# Fitting a nanobody to the helices and strands of a response regulator

A protein surface that mixes nonpolar side chains with acidic ones poses a chemical problem. A binder must cover the nonpolar atoms closely while leaving charged groups and backbone amides with a partner or with access to water. The target here, a response regulator from *Polymorphobacter* (possibly a single domain of it), presents such a surface, and the binder is a nanobody.

Target sequence: MENIVPNATTILVVDDEALIADMVCDALTDSGFEVVVANDGGEALSMIAMNPHIHALVTDINMGAGADGWHVARCAREACPCIPVVYTTGGAAHEWVRHGVNGSILVVKPFHVDRIVSALNQLLNGLPTTH

Starting nanobody: QVQLVESGGGLVQAGDSLRLSCAASGRTENLYGLGWFRQAPGKERERVASINVSTGSKDYADSVKGRFTISRDNAKRTLYLQMNTLKPEDTAVYYCAAIPFRRRLYWGQGTQVTVSS

Predicted structure:
Amino acid sequence: MENIVPNATTILVVDDEALIADMVCDALTDSGFEVVVANDGGEALSMIAMNPHIHALVTDINMGAGADGWHVARCAREACPCIPVVYTTGGAAHEWVRHGVNGSILVVKPFHVDRIVSALNQLLNGLPTTH
Amino acid sequence: QVQLVESGGGLVQAGDSLRLSCAASGRTENLYGLGWFRQAPGKERERVASINVSTGSKDYADSVKGRFTISRDNAKRTLYLQMNTLKPEDTAVYYCAAIPFRRRLYWGQGTQVTVSS
């Protein structure tokens, strides 16, 4: 079975809570995105290193030991400087002003998954035509 | 559920070639990405080469460009890394990695490559 044409926007979803990652993945897939999933920051960094064609990042901030969502987003921006980033958080909202990458959106837990879809569409539709 | 088994490592001299193989089994039909990483003692695991399965696009670490070639044989469900002009700096454990859609990344167990002067 050959893959002929890459045609879908691919989203990397990073959340150490597998049920949340699955819920977001299902909602994004239903909205027409392709999705790849990481359940910790280290896994996310390895995936970013492998996949220069990821079009957007949805990342939890606090993921226990290891790389946090701030670090994951900075690494994603090093690979693709204008990559859309949506952060999700249960408790780090006050740090987003200081540590969030430019042009990102913050979504506070608990959230309905359509807020993630809306945030991604806002960022993907609002991207400047020049960089 | 993807299972990855590397083979082809060993002890070689600088300037030699090796070909690593990674046999994939399980649910391999919906893969987004495939790649090789390596980890030298005391260092972090680093990406060596990768393929985006959807586009066929290949990417290499700067340190191996022109010397290493990643390829796959879909019929055999096998990923390869051809390593030419090996240097002592290439000494590491080499890991195969796979990213399925909607599933977390899978790693192989690793195969040792040792390049002596």
């Amino acid at each position: 079975m050959e893959n002929i044409v890459p045609n879908a926007t691919t989203i990397l979803v990073v959340d150490d809570e597998a049920l949340i990652a699955d819920m977001v993945c299902d909602a994004l897939t239903d909205s027409g995105f392709e999705v790849v999933v990481a359940n910790d920051g280290g896994e996310a960094l390895s995936m970013i290193a492998m996949n220069p064609h990821i079009h957007a990042l949805v990342t939890d901030i606090n993921m226990g030991a290891g790389a946090d969502g701030w670090h994951v987003a900075r690494c994603a921006r090093e690979a693709c400087p204008c990559i859309p980033v949506v952060y999700t958080t249960g408790g780090a909202a006050h740090e987003w002003v200081r540590h969030g990458v430019n042009g990102s959106i913050l979504v506070v837990k608990p959230f309905h998954v359509d807020r993630i879809v809306s945030a991604l569409n806002q960022l993907l539709n609002g991207l400047p035509t020049t960089h | 559920q993807v299972q990855l088994v590397e083979s082809g490592g060993g002890l070689v001299q600088a300037g030699d070639s090796l070909r690593l193989s990674c046999a994939a089994s399980g649910r391999t039909e919906n893969l987004y990405g495939l790649g090789w990483f390596r980890q030298a003692p005391g260092k972090e695991r680093e990406r060596v080469a990768s393929i985006n399965v959807s586009t066929g696009s290949k990417d290499y670490a700067d340190s191996v460009k022109g010397r290493f070639t990643i390829s796959r044989d879909n019929a055999k469900r096998t990923l390869y890394l051809q390593m030419n002009t090996l240097k002592p700096e290439d000494t590491a454990v080499y890991y195969c990695a796979a990213i399925p859609f909607r599933r977390r990344l899978y790693w192989g167990q690793g195969t040792q490559v040792t390049v002596s002067s």

Residues are numbered sequentially along each chain, not by an antibody convention. All structures and outcomes here are computed predictions, not measurements. Each round mutates the reference, meaning the best design so far, and is compared with it.

## The nonpolar patch and its neighbors

Round 1 applies Y32R/S50D/I99L/R104I to the starting design, and predicted binding is much weaker. In the reference, Tyr32 of CDR1 rests against target Thr10, Val36 and Asn51, while Ser50 of CDR2 hydrogen-bonds to the backbone of target Met50. In CDR3, Ile99 covers target Val36, Met47 and Met50, and Arg104 pairs with target Glu43. The variant cannot be placed reliably. New charges beside this nonpolar patch are a plausible cause.

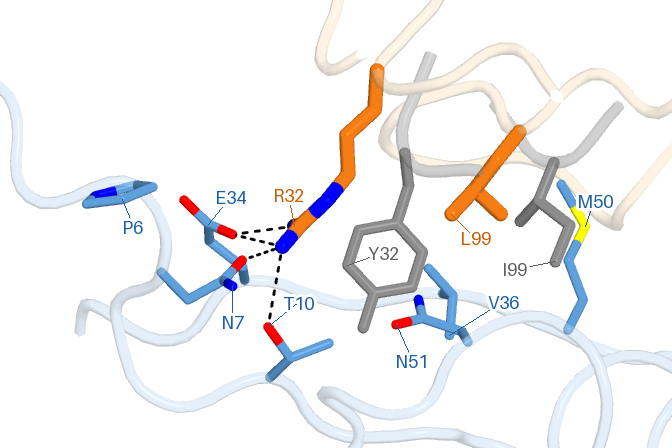
Y32R and I99L near target Thr10, Val36, Met50 and Asn51, with old side chains gray, new ones orange and target residues blue. Here and below, any dashes link polar atoms that lie close in one sampled model; some don't hold up in repeat predictions, and the text doesn't count them.

Round 2, Y32H/G35R/S50R/D59G, comes out far behind in the prediction, with no dependable binding geometry. Binder Gly35 and Ser50 both lie beside target Met50, so arginines may crowd it, although the loss of the tyrosine could matter as much.

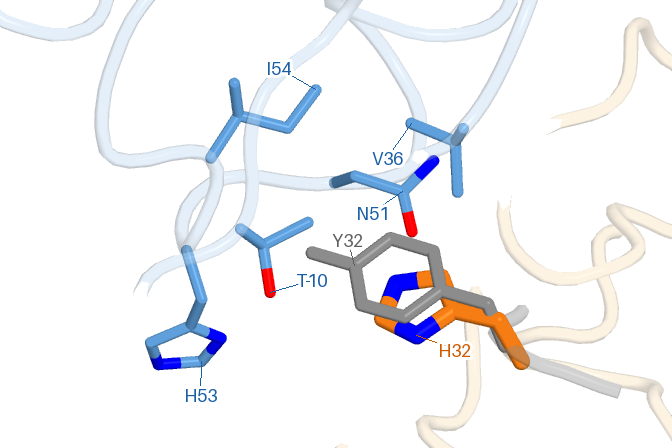
Y32H, overlaid on the reference pose, beside target Thr10, Val36 and Asn51.

With Y32N/I99S in round 3, predicted affinity decreases sharply. The variant's position is uncertain, but both original side chains touch target Val36. Smaller, polar replacements would presumably bury less of the surrounding nonpolar surface.

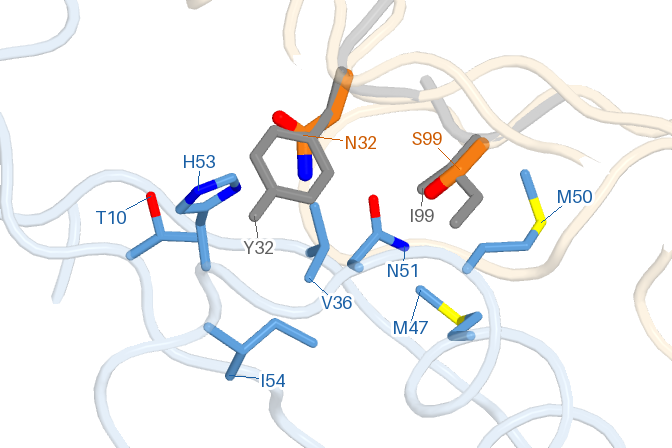
Y32N and I99S, overlaid on the reference pose, with target Val36, Met47 and Met50.

## CDR2 and the edges of the site

Round 4 introduces L34Q/S50V/S57R/R104K and scores below the reference. Binder Val50 still touches target Met50 but has no hydroxyl for the backbone hydrogen bond. The new Arg57 reaches target Met50 and Pro52, while Lys104 finds no lasting partner. The nanobody also shifts, drawing framework Phe37 away from target Ser46 and Met50, so the cost may be spread across the interface.

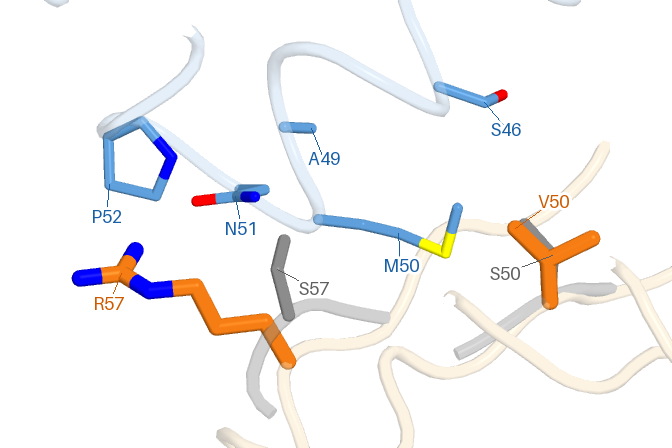
S57R and S50V near target Met50 and Pro52, with the old binder overlaid on the new pose.

In round 5, L34V/S54I is predicted to be harmless, scoring about level with the reference. Binder residue 34 only grazes target Met50 in either form, and residue 54 has no persistent contact before or after. The mutations are not kept.

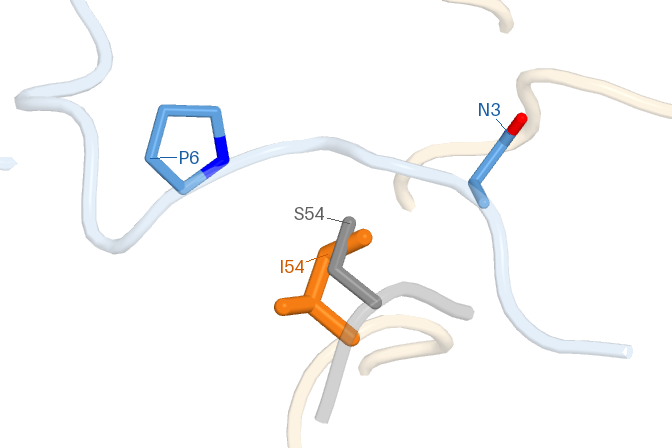
S54I with target Asn3 and Pro6.

Round 6 tests Y32E/D59L, and predicted binding is far weaker. Binder Glu32 hydrogen-bonds to target Asn51 but gives up the ring's contacts with target Thr10 and Val36. Binder Leu59 meets target Pro52 more fully than the aspartate does. These gains apparently cannot repay the lost aromatic packing.

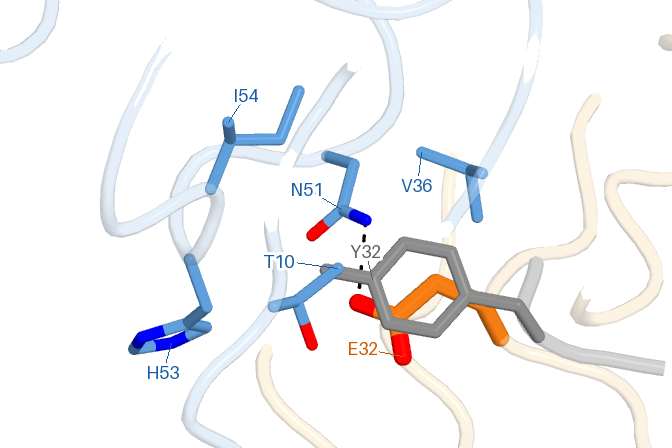
Y32E among target Thr10, Val36 and Asn51.

Round 7, V53N/S54M/T55F/F101R, comes out behind in the prediction. Binder Asn53 and Met54 brush the target's N-terminal region, Phe55 lies against target His53, and Arg101 adds a salt bridge to target Glu34. These contacts look favorable and do not explain the decline.

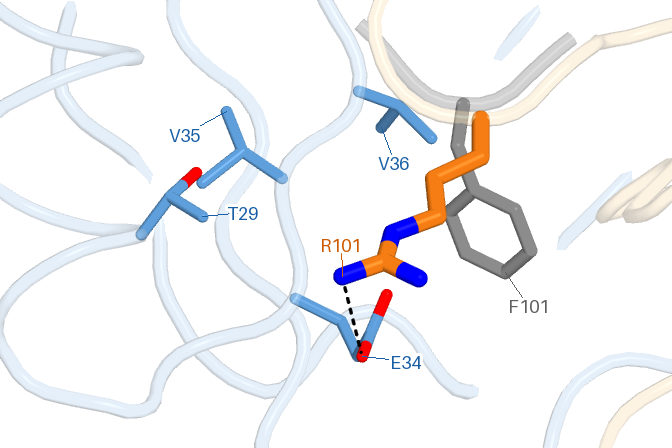
F101R beside target Glu34, Val35 and Val36.

## CDR3 and the acidic rim

For T55S/F101T/R104K/L105H in round 8, predicted affinity decreases greatly, and no trustworthy pose emerges. In the reference, still the starting design, Phe101 leans on target Glu34, and Leu105 on target Glu43 and Met47. Making both side chains more polar may loosen the hold of CDR3.

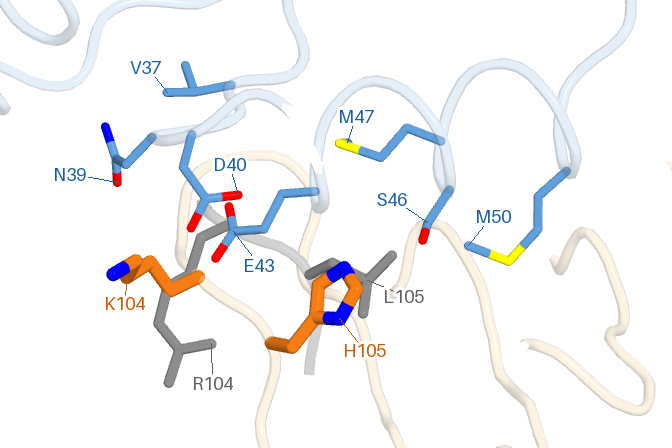
L105H and R104K near target Glu43 and Met47.

Round 9 makes N30G/R104G, and predicted binding is stronger. Binder residue 30 has no stable contact in either form. Gly104 gives up the salt bridge and only skims target Val37 and Glu43, while binder Phe101 gains contact with target Val36. Glycine may let CDR3 settle against the target strand, though neither mutation is tested alone. This variant becomes the reference.

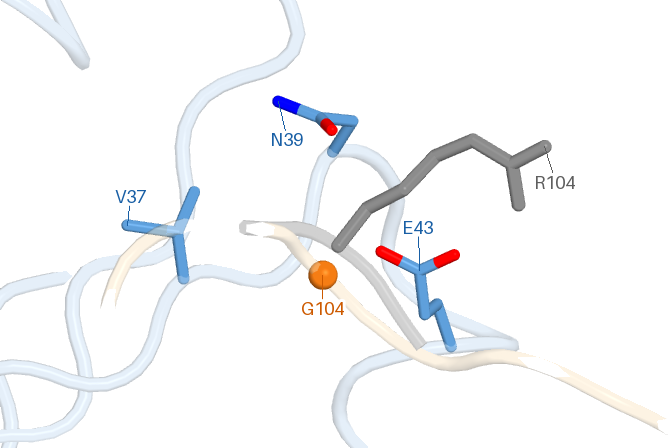
R104G with target Val37, Asn39 and Glu43.

Round 10 adds G33A/N52Y/S54R/P100L and comes out ahead in the prediction. Binder Tyr52 rests on target His53, which the asparagine hardly reaches, and Arg54 forms a salt bridge with target Glu34. Binder Ala33 lightly touches target Met50 and Asn51, Leu100 makes no consistent contact, and Tyr32 loses a contact with target Ile54. The new CDR2 interactions are the likeliest source of the gain, and all four mutations pass into the reference.

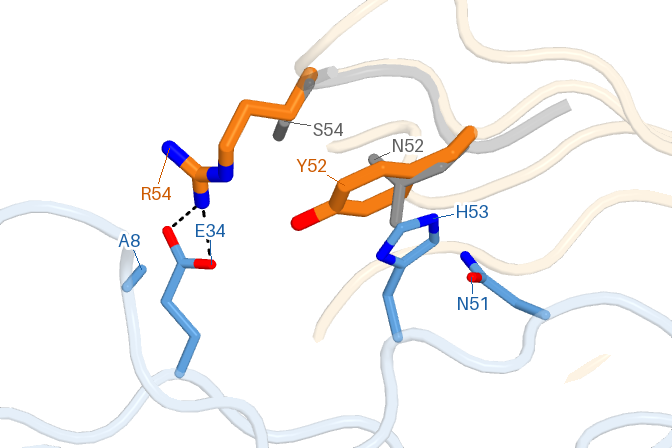
N52Y and S54R with target His53 and Glu34.

In round 11, E29S/L100P/F101Y/L105I scores below this reference. Binder Tyr101 hydrogen-bonds to target Glu34 but loses the phenylalanine's contact with target Val36. Binder Ile105 keeps the leucine's partners, and Gly104 gains a backbone hydrogen bond to target Val37. As in round 6, lost packing may outweigh added hydrogen bonds.

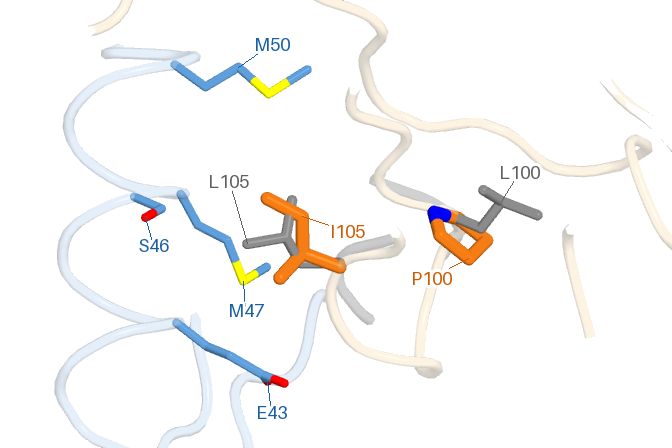
L105I and L100P, shown with target Glu43, Met47 and Met50.

## The center of the site and the strand edge

Round 12, Y32L/A97W/F101M/R103M, is predicted to be very harmful and yields no well-defined complex. Binder Ala97 sits directly against target Met50, where tryptophan probably lacks room. The mutations also remove the rings of binder Phe101 and Tyr32, along with a hydrogen bond that this tyrosine makes in the reference to the backbone of target His53.

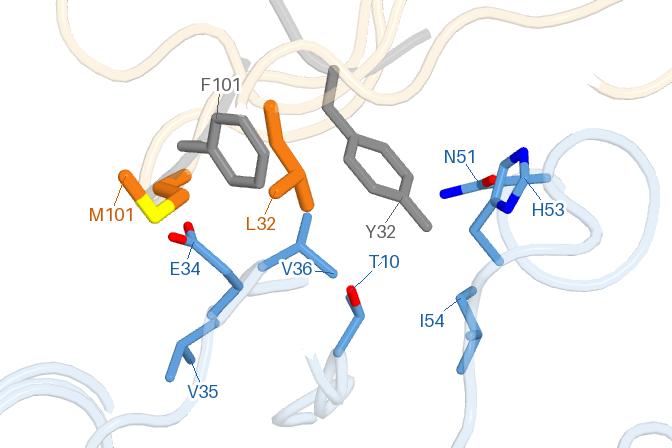
Y32L and F101M near target Thr10, Glu34 and Val36.

With L34Y/I99V in round 13, predicted affinity decreases. Binder residue 34 remains at the fringe of target Met50, and Val99 retains target Val36, Met47 and Met50 as partners. The unchanged contacts offer no explanation, though valine, one carbon smaller, may fill the space less well.

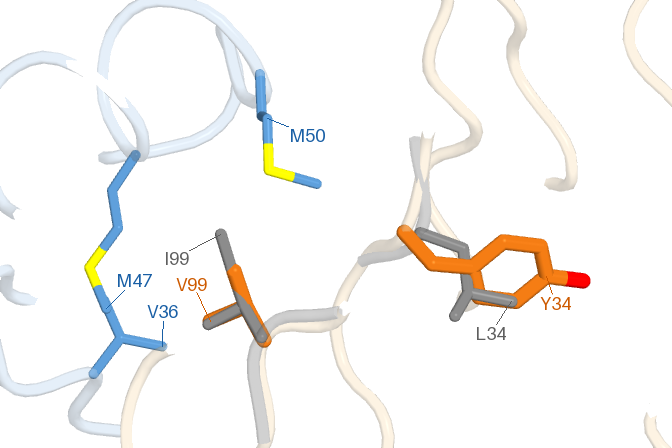
I99V and L34Y with target Val36, Met47 and Met50.

Round 14 tries Y32F/G35R/Y52I/R102Y, which scores far below the reference and cannot be positioned with confidence. In the reference, binder Arg102 lies along target Cys25 and Val35, pairs with target Asp26, and shares a backbone hydrogen bond with that valine. Tyrosine could keep the backbone bond but not the salt bridge. Losing the hydroxyl of binder Tyr32 or crowding position 35 may also contribute.

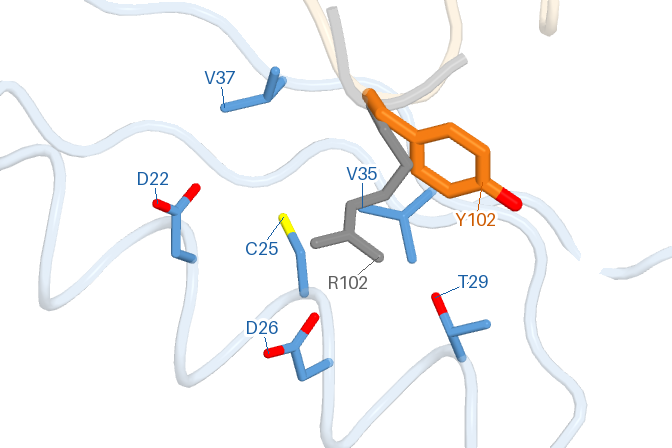
R102Y, overlaid on the reference pose, near target Cys25, Asp26 and Val35.

Round 15 brings A33Y/L34V/F101W/R102Y, and predicted binding is much weaker, with no reliable placement. L34V appears tolerated in round 5, so suspicion falls on the bulkier rings at binder positions 33 and 101 and the missing charge at 102.

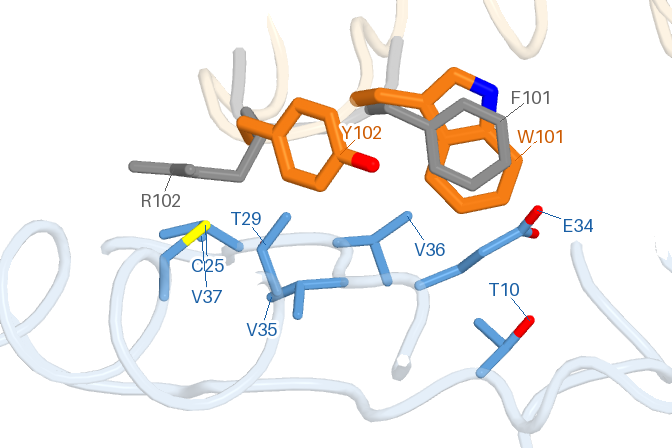
R102Y and F101W with target Cys25, Glu34, Val35 and Val36.

In round 16, Y32L/G35L/S50R/L105E comes out far behind in the prediction, and its binding mode is unresolved. Besides removing binder Tyr32, it puts larger side chains near target Met50 and a carboxylate near target Glu43. Crowding and charge repulsion are both reasonable inferences.

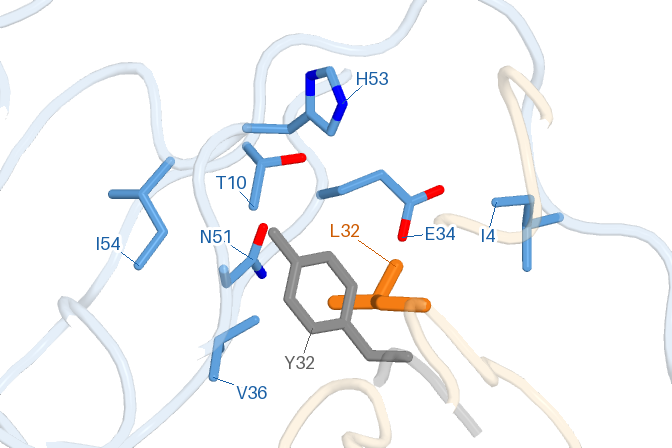
Y32L among target Thr10, Val36, Asn51 and His53.

## The whole interface

The best design is the round 10 variant, carrying N30G/G33A/N52Y/S54R/P100L/R104G. Its predicted binding is much stronger than that of the starting nanobody, and its interface is modelled with confidence.

Final nanobody: QVQLVESGGGLVQAGDSLRLSCAASGRTEGLYALGWFRQAPGKERERVASIYVRTGSKDYADSVKGRFTISRDNAKRTLYLQMNTLKPEDTAVYYCAAILFRRGLYWGQGTQVTVSS

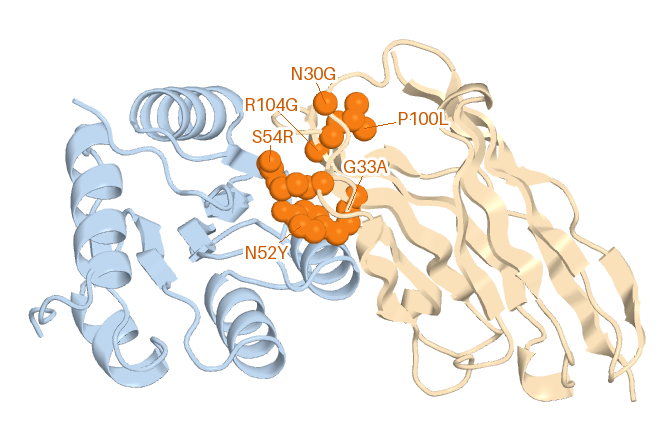
The final complex, with the target pale blue, the binder pale orange and side chains that differ from the start as orange spheres.

The predictions favor a close, largely nonpolar fit over target Val36, Met47 and Met50. Binder Ala97, Ile99, Phe101 and Leu105 supply it, flanked by framework Phe37 and Trp107. Binder Ser50 and Arg47 add hydrogen bonds to the target backbone. Tyrosine at binder position 32 offers both a ring and a hydroxyl, and every variant lacking it falls far behind, although each also carries other mutations.

Around the rim, the favored design has an aromatic residue at binder position 52 for target His53, arginines at 54 and 102 for target Glu34 and Asp26, and glycine at 104, where a salt bridge appears dispensable.

The predictions argue against bulky side chains at binder positions 33, 35, 50 and 97, and against polar replacements at 99 and 105, with the same caution that these changes come in groups. They also discourage trading nonpolar packing for an extra hydrogen bond.